# Shaping a minibinder for an ArsR family regulator

The binder covers a surface made of the target's N-terminal helix, a second helix and the loop that follows it, where hydrophobic side chains lie among charged ones. The target is an ArsR family transcriptional regulator from Pseudomonadota, and the binder is a 67-residue minibinder that meets it with two helices.

Target sequence: MSIERIIQEEARLTILKELMKQPNKALTSEAVRRFLLDFLLIDKPREWVEAQFQYLADLAAVDVIPAGTVKIARLTERGELHLSGHVSIAGVQRPGRV

Starting binder: SPRAREAAELAIIYRQAIKDMEEGIEETIRQNGDMDQGDIAEIWLEERAKVHESLARKARERYAAVQ

Co-folded model of the target and the binder:
């Protein structure tokens, strides 16, 4: 396994966690890019973040909404179930103990 | 502005430190051909924590110097 795969799987979990914290369960790709850089030292361009959004959308963990030059991800019920441990979404890091 | 310039300089420092860390981890993996996923994840967590603390300290020192 490469470090890139580990980073992708951690970033995907982090996206779900940060979406869950929002009042509207949604964040822009630029807000996520800043969070990943500032708090996890994952320095990836916005396009990489949007690719993670699409991966999660393909597995029904988020909805993706175009918003001009960025995209918005919004957490779905299935994404919430991954965070609570009730489903396992492939390619997403497992949620840790509470 | 001085604060905007300082923020831009810190961003450059952060980007370089992250790049150096990732390259170092990749070299460690290359040199140790039997590393599994758990070993790599543990190294990633440890090194990221060290770099994050160092960068946070540098940021505090630079902002203190501007005051």
């Amino acid at each position: 396994m490469s470090i890139e795969r580990i980073i992708q799987e951690e970033a995907r979990l982090t996206i779900l966690k940060e979406l869950m914290k929002q009042p509207n369960k949604a964040l822009t790709s630029e807000a996520v890019r800043r969070f990943l850089l500032d708090f996890l030292l994952i320095d990836k361009p916005r396009e990489w973040v949007e690719a993670q959004f699409q991966y999660l959308a393909d597995l029904a963990a988020v909805d993706v909404i175009p918003a001009g030059t960025v995209k918005i991800a919004r957490l779905t019920e299935r994404g919430e179930l991954h965070l609570s441990g009730h489903v396992s979404i492939a390619g997403v890091q497992r949620p840790g103990r509470v | 502005s001085p604060r905007a310039r300082e923020a831009a300089e810190l961003a450059i420092i952060y980007r370089q430190a992250i790049k150096d860390m990732e390259e170092g981890i990749e070299e460690t993996i290359r040199q140790n051909g039997d590393m599994d996923q758990g070993d790599i994840a543990e190294i990633w967590l440890e090194e990221r924590a060290k770099v994050h603390e160092s960068l946070a300290r540098k940021a505090r020192e630079r902002y203190a110097a501007v005051q």

Nothing here is measured in a laboratory: the structures are computed, and each effect is judged by how a prediction model scores the interface. Every mutant is made by editing the incumbent, the best binder so far.

## 1. What happens on changing isoleucine 29 to methionine and histidine 52 to isoleucine?

Predicted affinity falls, and the starting design stays. In the incumbent, His52 on helix 2 hydrogen bonds to the backbone of target Asp38 and rests against target Leu41, while Ile29 on helix 1 only grazes target Ile3. Isoleucine's side chain cannot make that hydrogen bond, which may matter, but the mutant is not placed reliably and the two edits cannot be separated.

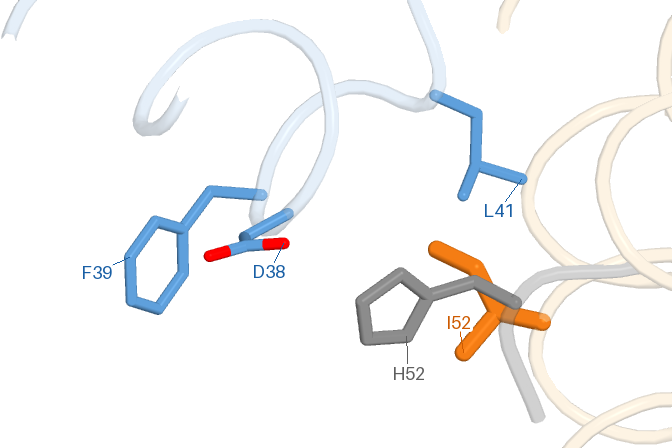
Histidine 52 to isoleucine, with the old side chain gray, the new one orange, and target Asp38, Phe39 and Leu41 blue. Here and below, any dashes link polar atoms that lie close in one sampled model; the text follows the consensus of the predictions, so the two can differ.

## 2. How does glutamate 22 to isoleucine fare?

This mutant is predicted to bind more weakly and is set aside. Binder Glu22, on helix 1, brushes target Ile7 and Leu41. Isoleucine might seem a natural partner for these hydrophobic residues, but the mutant's position on the target is uncertain, so contacts cannot explain the decline.

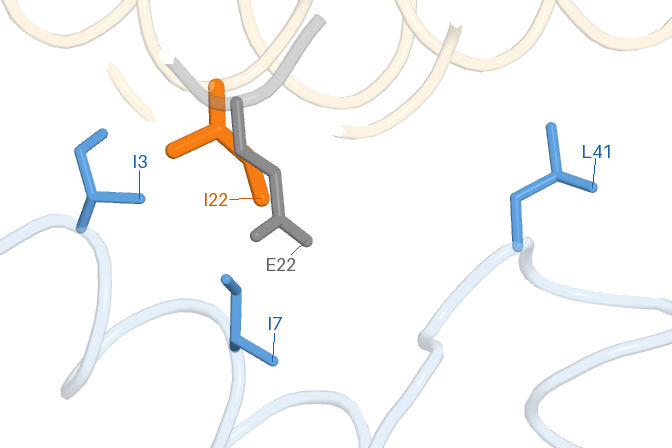
Glutamate 22 to isoleucine, with target Ile3, Ile7 and Leu41.

## 3. What comes of aspartate 36 to threonine?

Computed binding goes up sharply, making this mutant the incumbent. Position 36 lies in the loop between the binder's helices, and neither side chain keeps in touch with the target. Contacts do not account for the gain, though altered loop shape or the removal of a negative charge could contribute.

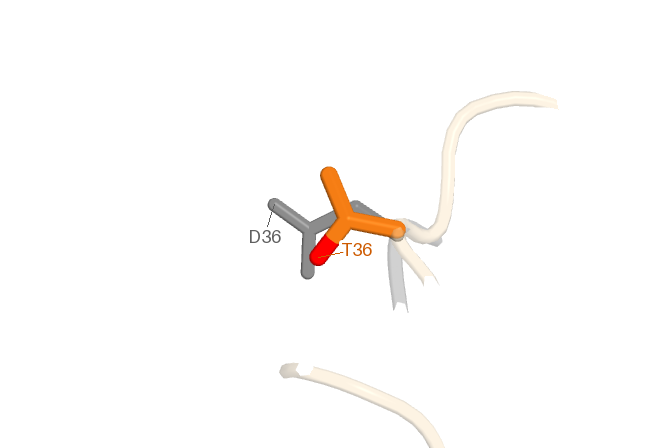
Aspartate 36 to threonine, with no target residue near enough to draw.

## 4. What is the effect of leucine 55 to phenylalanine?

The mutant is inferior by the score, so leucine stays. Both side chains reach from helix 2 to target Leu41, and the mutant adds a contact between binder Glu22 and target Ile3. No lost contact explains the result, but the larger, rigid ring may fit less comfortably.

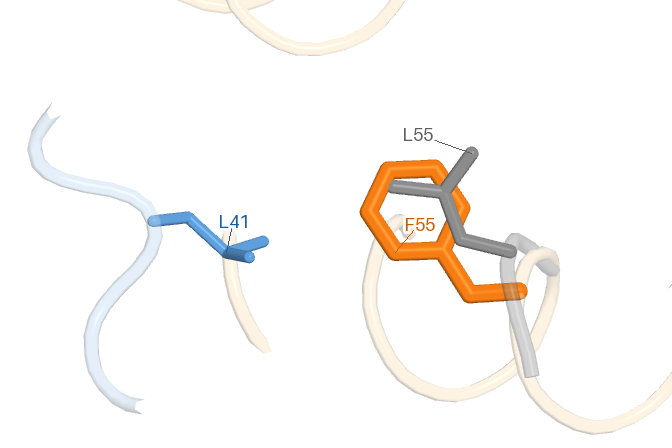
Leucine 55 to phenylalanine, beside target Leu41.

## 5. What about glutamine 37 to isoleucine with isoleucine 40 to methionine?

Predicted affinity falls steeply, and neither edit is kept. Both positions sit early in helix 2. In the incumbent, Gln37 lies against target Met1, Arg5 and Ile6 and hydrogen bonds to that arginine, while Ile40 meets target Met1, Ile3 and Ile6. The mutant has no dependable placement. The pair may spoil the fit around the target's N-terminus, although neither edit can be singled out.

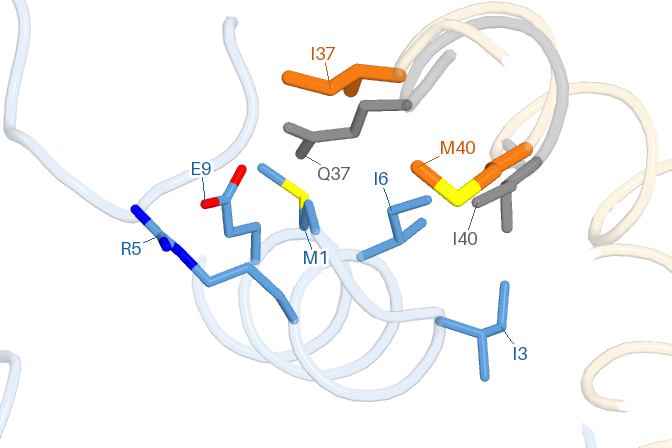
Glutamine 37 to isoleucine and isoleucine 40 to methionine, with target Met1, Ile3, Arg5, Ile6 and Glu9.

## 6. What does tyrosine 14 to lysine do?

The mutant is predicted to bind much more tightly and becomes the incumbent. Binder Tyr14, on helix 1, has no lasting partner on the target. Lysine forms a salt bridge with target Asp38, leans on target Leu37 and hydrogen bonds to that leucine's backbone. It probably suits this spot because its hydrocarbon stem can cover the leucine while its charged tip reaches oxygen atoms. Elsewhere, binder Trp44 gains contact with target Ile6, and binder His52 hydrogen bonds to the backbone of target Phe39.

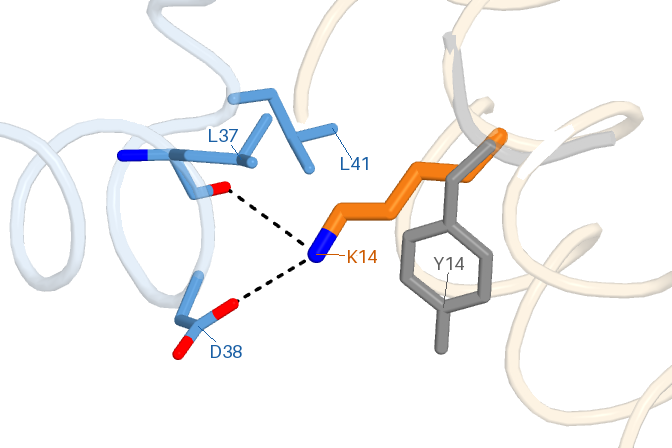
Tyrosine 14 to lysine, with target Leu37, Asp38 and Leu41.

## 7. How do isoleucine 43 to leucine and tryptophan 44 to arginine perform?

Together these helix 2 edits are predicted to be damaging, and the incumbent stands. Binder position 43 engages the target in neither form. Binder Trp44, however, spans target Ile3, Ile6, Ile7 and Ile42 and hydrogen bonds to target Glu10.

Arginine makes a salt bridge with that glutamate and a hydrogen bond to the backbone of target Leu40, but of the isoleucines it keeps only Ile7. Binder Ala41 also loses target Ile6, and binder Leu55 loses target Leu41. The new polar bonds plausibly fail to repay the lost hydrophobic cover, though the arginine is not tested alone.

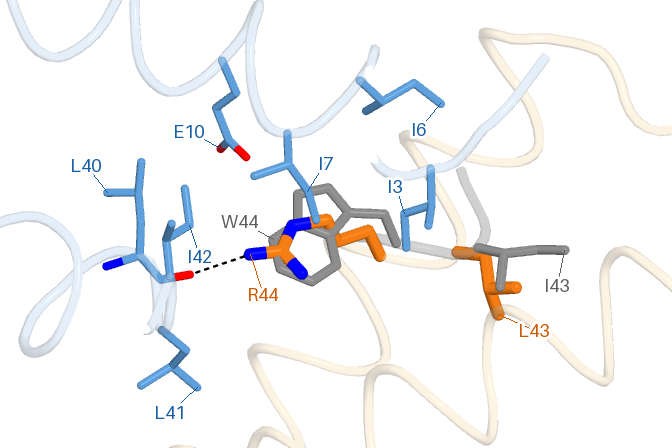
Tryptophan 44 to arginine and isoleucine 43 to leucine, with target Ile3, Ile6, Ile7, Glu10, Leu40, Leu41 and Ile42.

## 8. What follows from alanine 11 to glutamate and histidine 52 to glutamine?

Predicted affinity rises, and both edits are carried forward. On helix 1, where alanine makes no regular contact, Glu11 forms a salt bridge with target Arg34, though it also nears the like-charged target Asp38. Binder Gln52 preserves the histidine's links to target Leu41 and the backbone of target Phe39. Binder Lys14 and Arg15 also settle against target Leu41 and Asp43, respectively. The new salt bridge is a reasonable explanation, but the gain belongs to the pair.

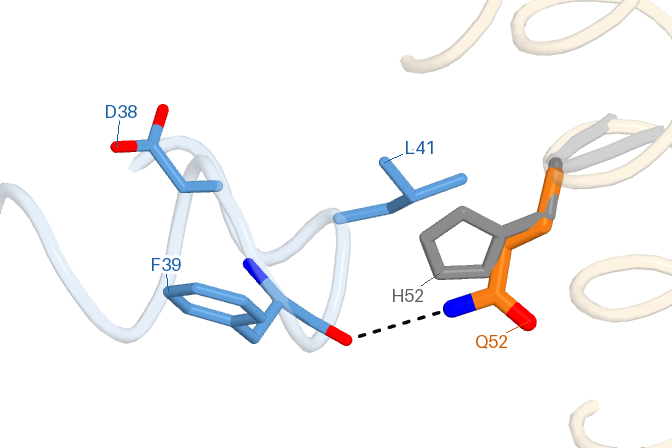
Histidine 52 to glutamine, with target Asp38, Phe39 and Leu41.

## 9. What happens with glutamate 6 to valine plus glutamate 22 to isoleucine?

This mutant is superior by the score and takes over as incumbent. Both edits are on helix 1. Position 6 stays out of the interface, and the faint contacts of position 22 shift from target Ile7 and Leu41 to target Ile3 and Ile7. Binder Lys14 comes near the like-charged target Arg34, so the contacts offer little explanation. Isoleucine 22 alone lowers predicted affinity in mutant 2, suggesting that either the valine or the intervening edits make the difference.

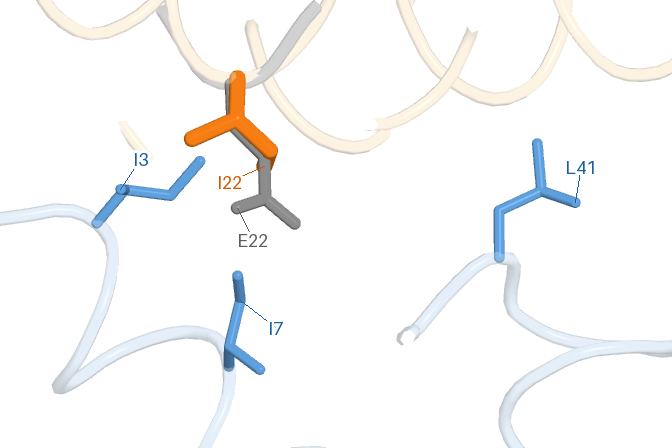
Glutamate 22 to isoleucine, near target Ile3, Ile7 and Leu41.

## 10. How do glutamine 37 to valine and arginine 48 to isoleucine fare?

Computed binding goes down by a wide margin, and the edits are dropped. In the incumbent, Arg48 on helix 2 forms a salt bridge with target Glu10, hydrogen bonds to the backbone of target Leu40 and lies along target Leu40 and Leu41. Binder Gln37 hydrogen bonds to target Arg5. Short hydrophobic side chains can supply none of these polar bonds, a likely cost, but the mutant's placement is unreliable and each edit's share is unknown.

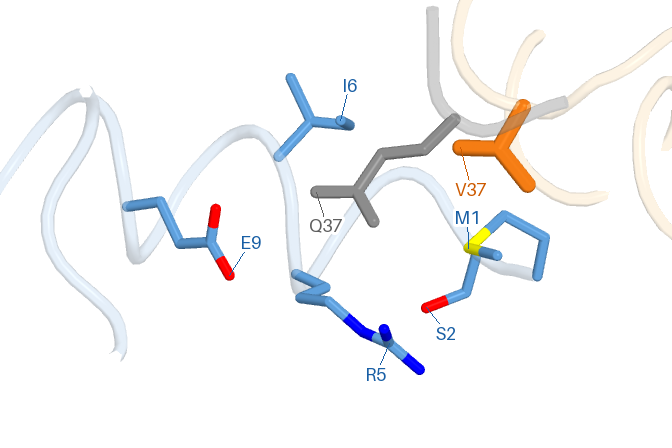
Glutamine 37 to valine, with the mutant overlaid on the earlier design's pose beside target Met1, Ser2, Arg5, Ile6 and Glu9.

## 11. What does leucine 55 to valine do?

Predicted affinity hardly moves, so the incumbent keeps leucine. The shorter valine no longer holds contact with target Leu41, and binder Gln37 loses its hydrogen bond to target Arg5. Neither interaction appears essential here.

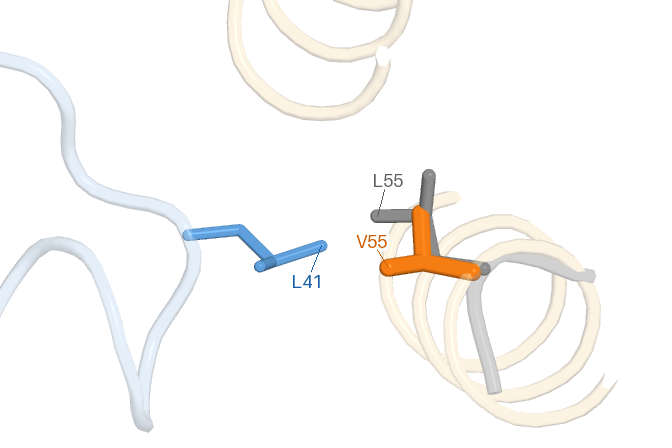
Leucine 55 to valine, with target Leu41.

## 12. What comes of isoleucine 18 to methionine?

The mutant is predicted to bind more weakly and is not kept. Binder Ile18, on helix 1, touches target Leu41 and Asp43, and methionine extends this to target Leu37 and Ile42. Binder Lys14 regains its hydrogen bond to the backbone of target Leu37, and the like-charge encounters of binder Glu11 and Lys14 disappear. However, Glu11 also loses its salt bridge with target Arg34, which may outweigh these gains.

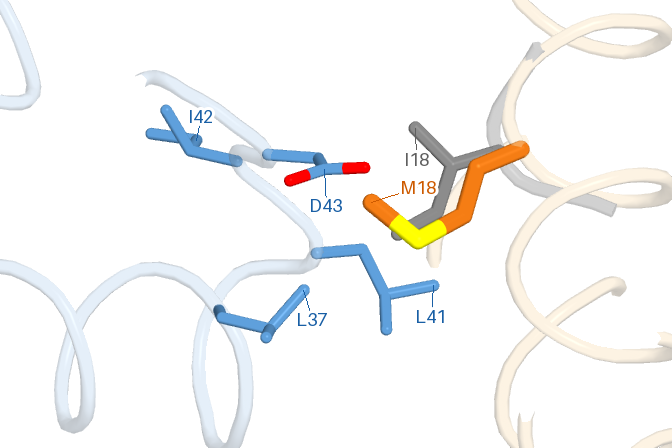
Isoleucine 18 to methionine, with target Leu37, Leu41, Ile42 and Asp43.

## 13. How does isoleucine 18 to phenylalanine compare?

Computed binding is about level with the incumbent's, and isoleucine stays. The ring retains target Leu41 and Asp43 and adds target Ile7, Ile42 and Lys44, while binder Glu11 and Arg15 meet target Leu37. The same like-charge encounters vanish, as does the hydrogen bond from binder Gln37 to target Arg5. The Glu11 salt bridge survives, perhaps explaining the difference from methionine. In neither mutant does wider contact bring a predicted gain.

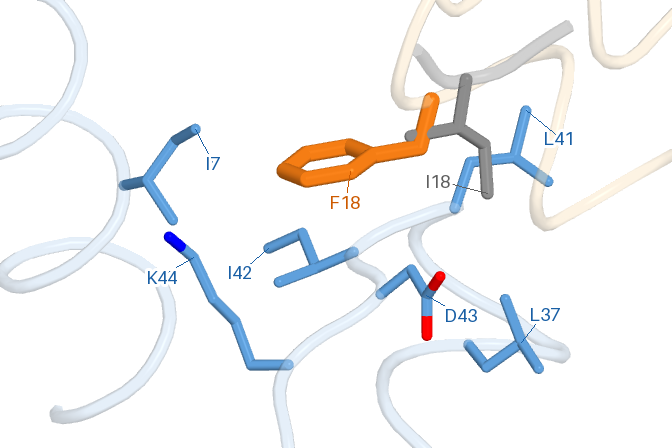
Isoleucine 18 to phenylalanine, with target Ile7, Leu37, Leu41, Ile42, Asp43 and Lys44.

## 14. What is the effect of isoleucine 29 to valine?

The edit is predicted to be tolerated, without an advantage that would displace the incumbent. Binder Ile29 only skims target Met1 and Ile3, and valine gives up even that. Binder Gln37 and Ile40 also lose target Met1, suggesting that this edge of the interface contributes little.

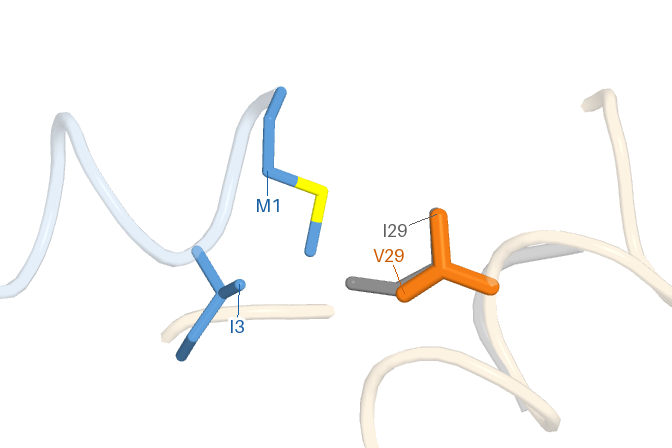
Isoleucine 29 to valine, with target Met1 and Ile3.

## 15. What about glutamine 37 to leucine?

Predicted affinity is essentially unchanged, and glutamine remains. Leucine covers the same target residues, Met1, Arg5 and Ile6, without the hydrogen bond to Arg5, so that bond seems dispensable. The large declines in mutants 5 and 10 may therefore stem from the accompanying edits, or from placing a beta-branched residue at binder position 37.

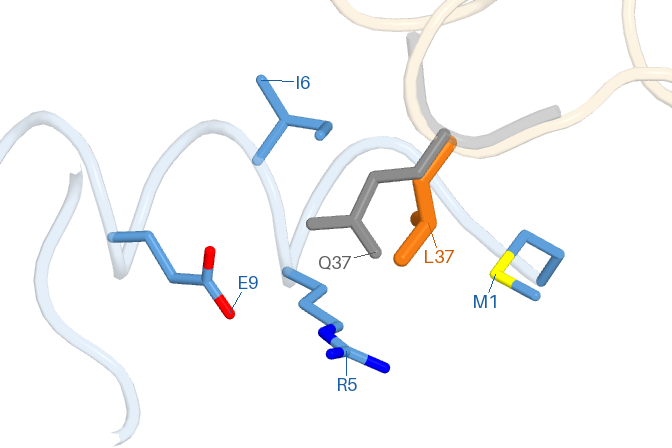
Glutamine 37 to leucine, with target Met1, Arg5, Ile6 and Glu9.

## 16. How do methionine 21 to leucine and threonine 36 to methionine perform?

By the score the mutant is comparable to the incumbent, which stays. Position 21, on helix 1, has no consistent target partner in either form, and loop position 36 loses a glancing touch on target Met1. Binder Ile22 settles onto target Ile3, while binder Trp44 loses target Ile42 and binder Gln37 loses its hydrogen bond to target Arg5. These shifts may be minor or may cancel.

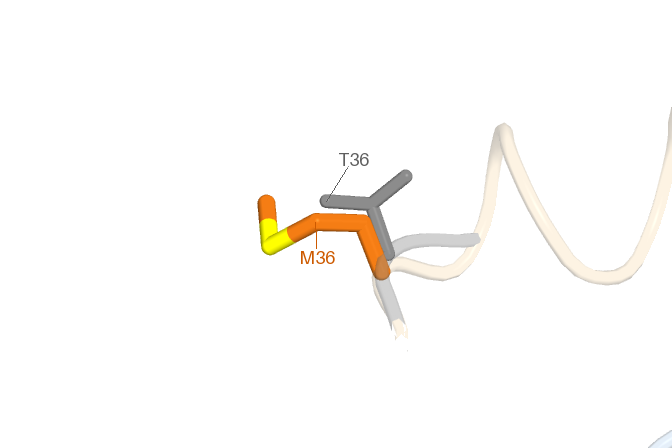
Threonine 36 to methionine, with no target residue close enough to show.

## 17. What happens on changing leucine 55 to proline?

Computed binding goes down, and the edit is discarded. Position 55 loses target Leu41, and binder Gln37 loses its hydrogen bond to target Arg5. Valine gives up the same contacts without penalty, so the likelier cause is proline's tendency to disrupt a helix.

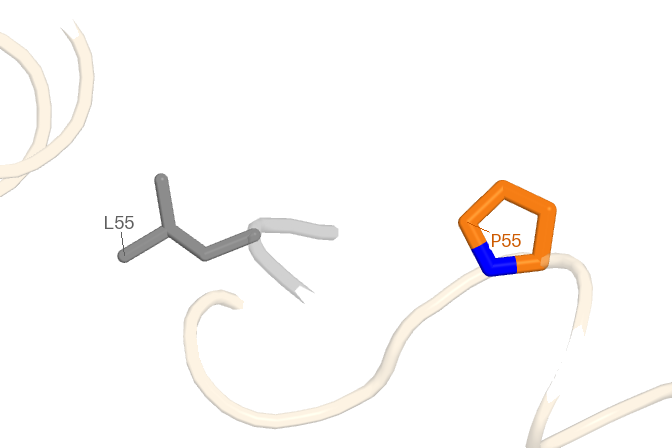
Leucine 55 to proline, with the old binder overlaid on the new pose and no target residue near enough to draw.

## The best design

Mutant 9 is the best overall and is predicted to bind far more tightly than the start, with a confidently modelled interface. It carries glutamate 6 to valine, alanine 11 to glutamate, tyrosine 14 to lysine, glutamate 22 to isoleucine, aspartate 36 to threonine and histidine 52 to glutamine.

Final binder: SPRARVAAELEIIKRQAIKDMIEGIEETIRQNGDMTQGDIAEIWLEERAKVQESLARKARERYAAVQ

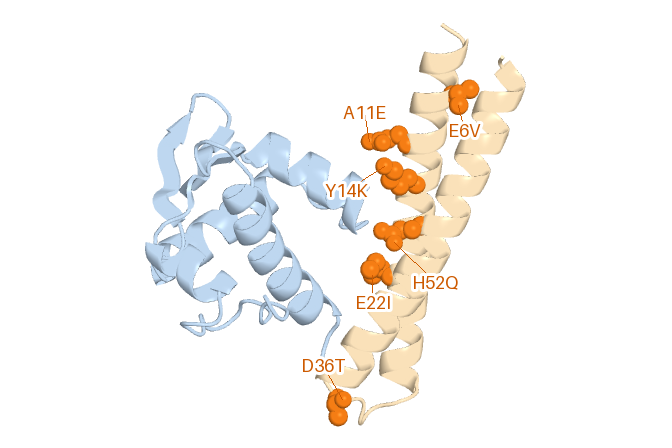
The whole final complex, with the target pale blue, the binder pale orange and side chains that differ from the start as orange spheres.

## What does this target want from a binder?

The predictions favor hydrophobic cover for two patches. Binder Trp44, with Ile25, Ile40 and Ala41 around it, covers the patch of target Ile3, Ile6 and Ile7. Binder Ile18, Val51 and Leu55 gather around target Leu41. Polar groups complete the fit: binder Trp44 and Arg48 both engage target Glu10, while Arg48 and Gln52 hydrogen bond to the target's backbone.

Along helix 1, the predictions favor complementary charges. The clearest case is Lys14 facing target Asp38, accompanied by Glu11 facing target Arg34 and Arg15 facing target Asp43. In the binder's loop, threonine at 36 is strongly preferred to aspartate, for reasons the contacts do not reveal.

The modelled binder tolerates phenylalanine at 18, valine at 29 or 55, and leucine at 37. The predictions argue against methionine at 18 and phenylalanine or proline at 55. On the evidence of paired edits only, they also discourage replacing Ile40, Trp44 or Arg48, putting a beta-branched residue at 37, or giving up a hydrogen-bonding side chain at 52.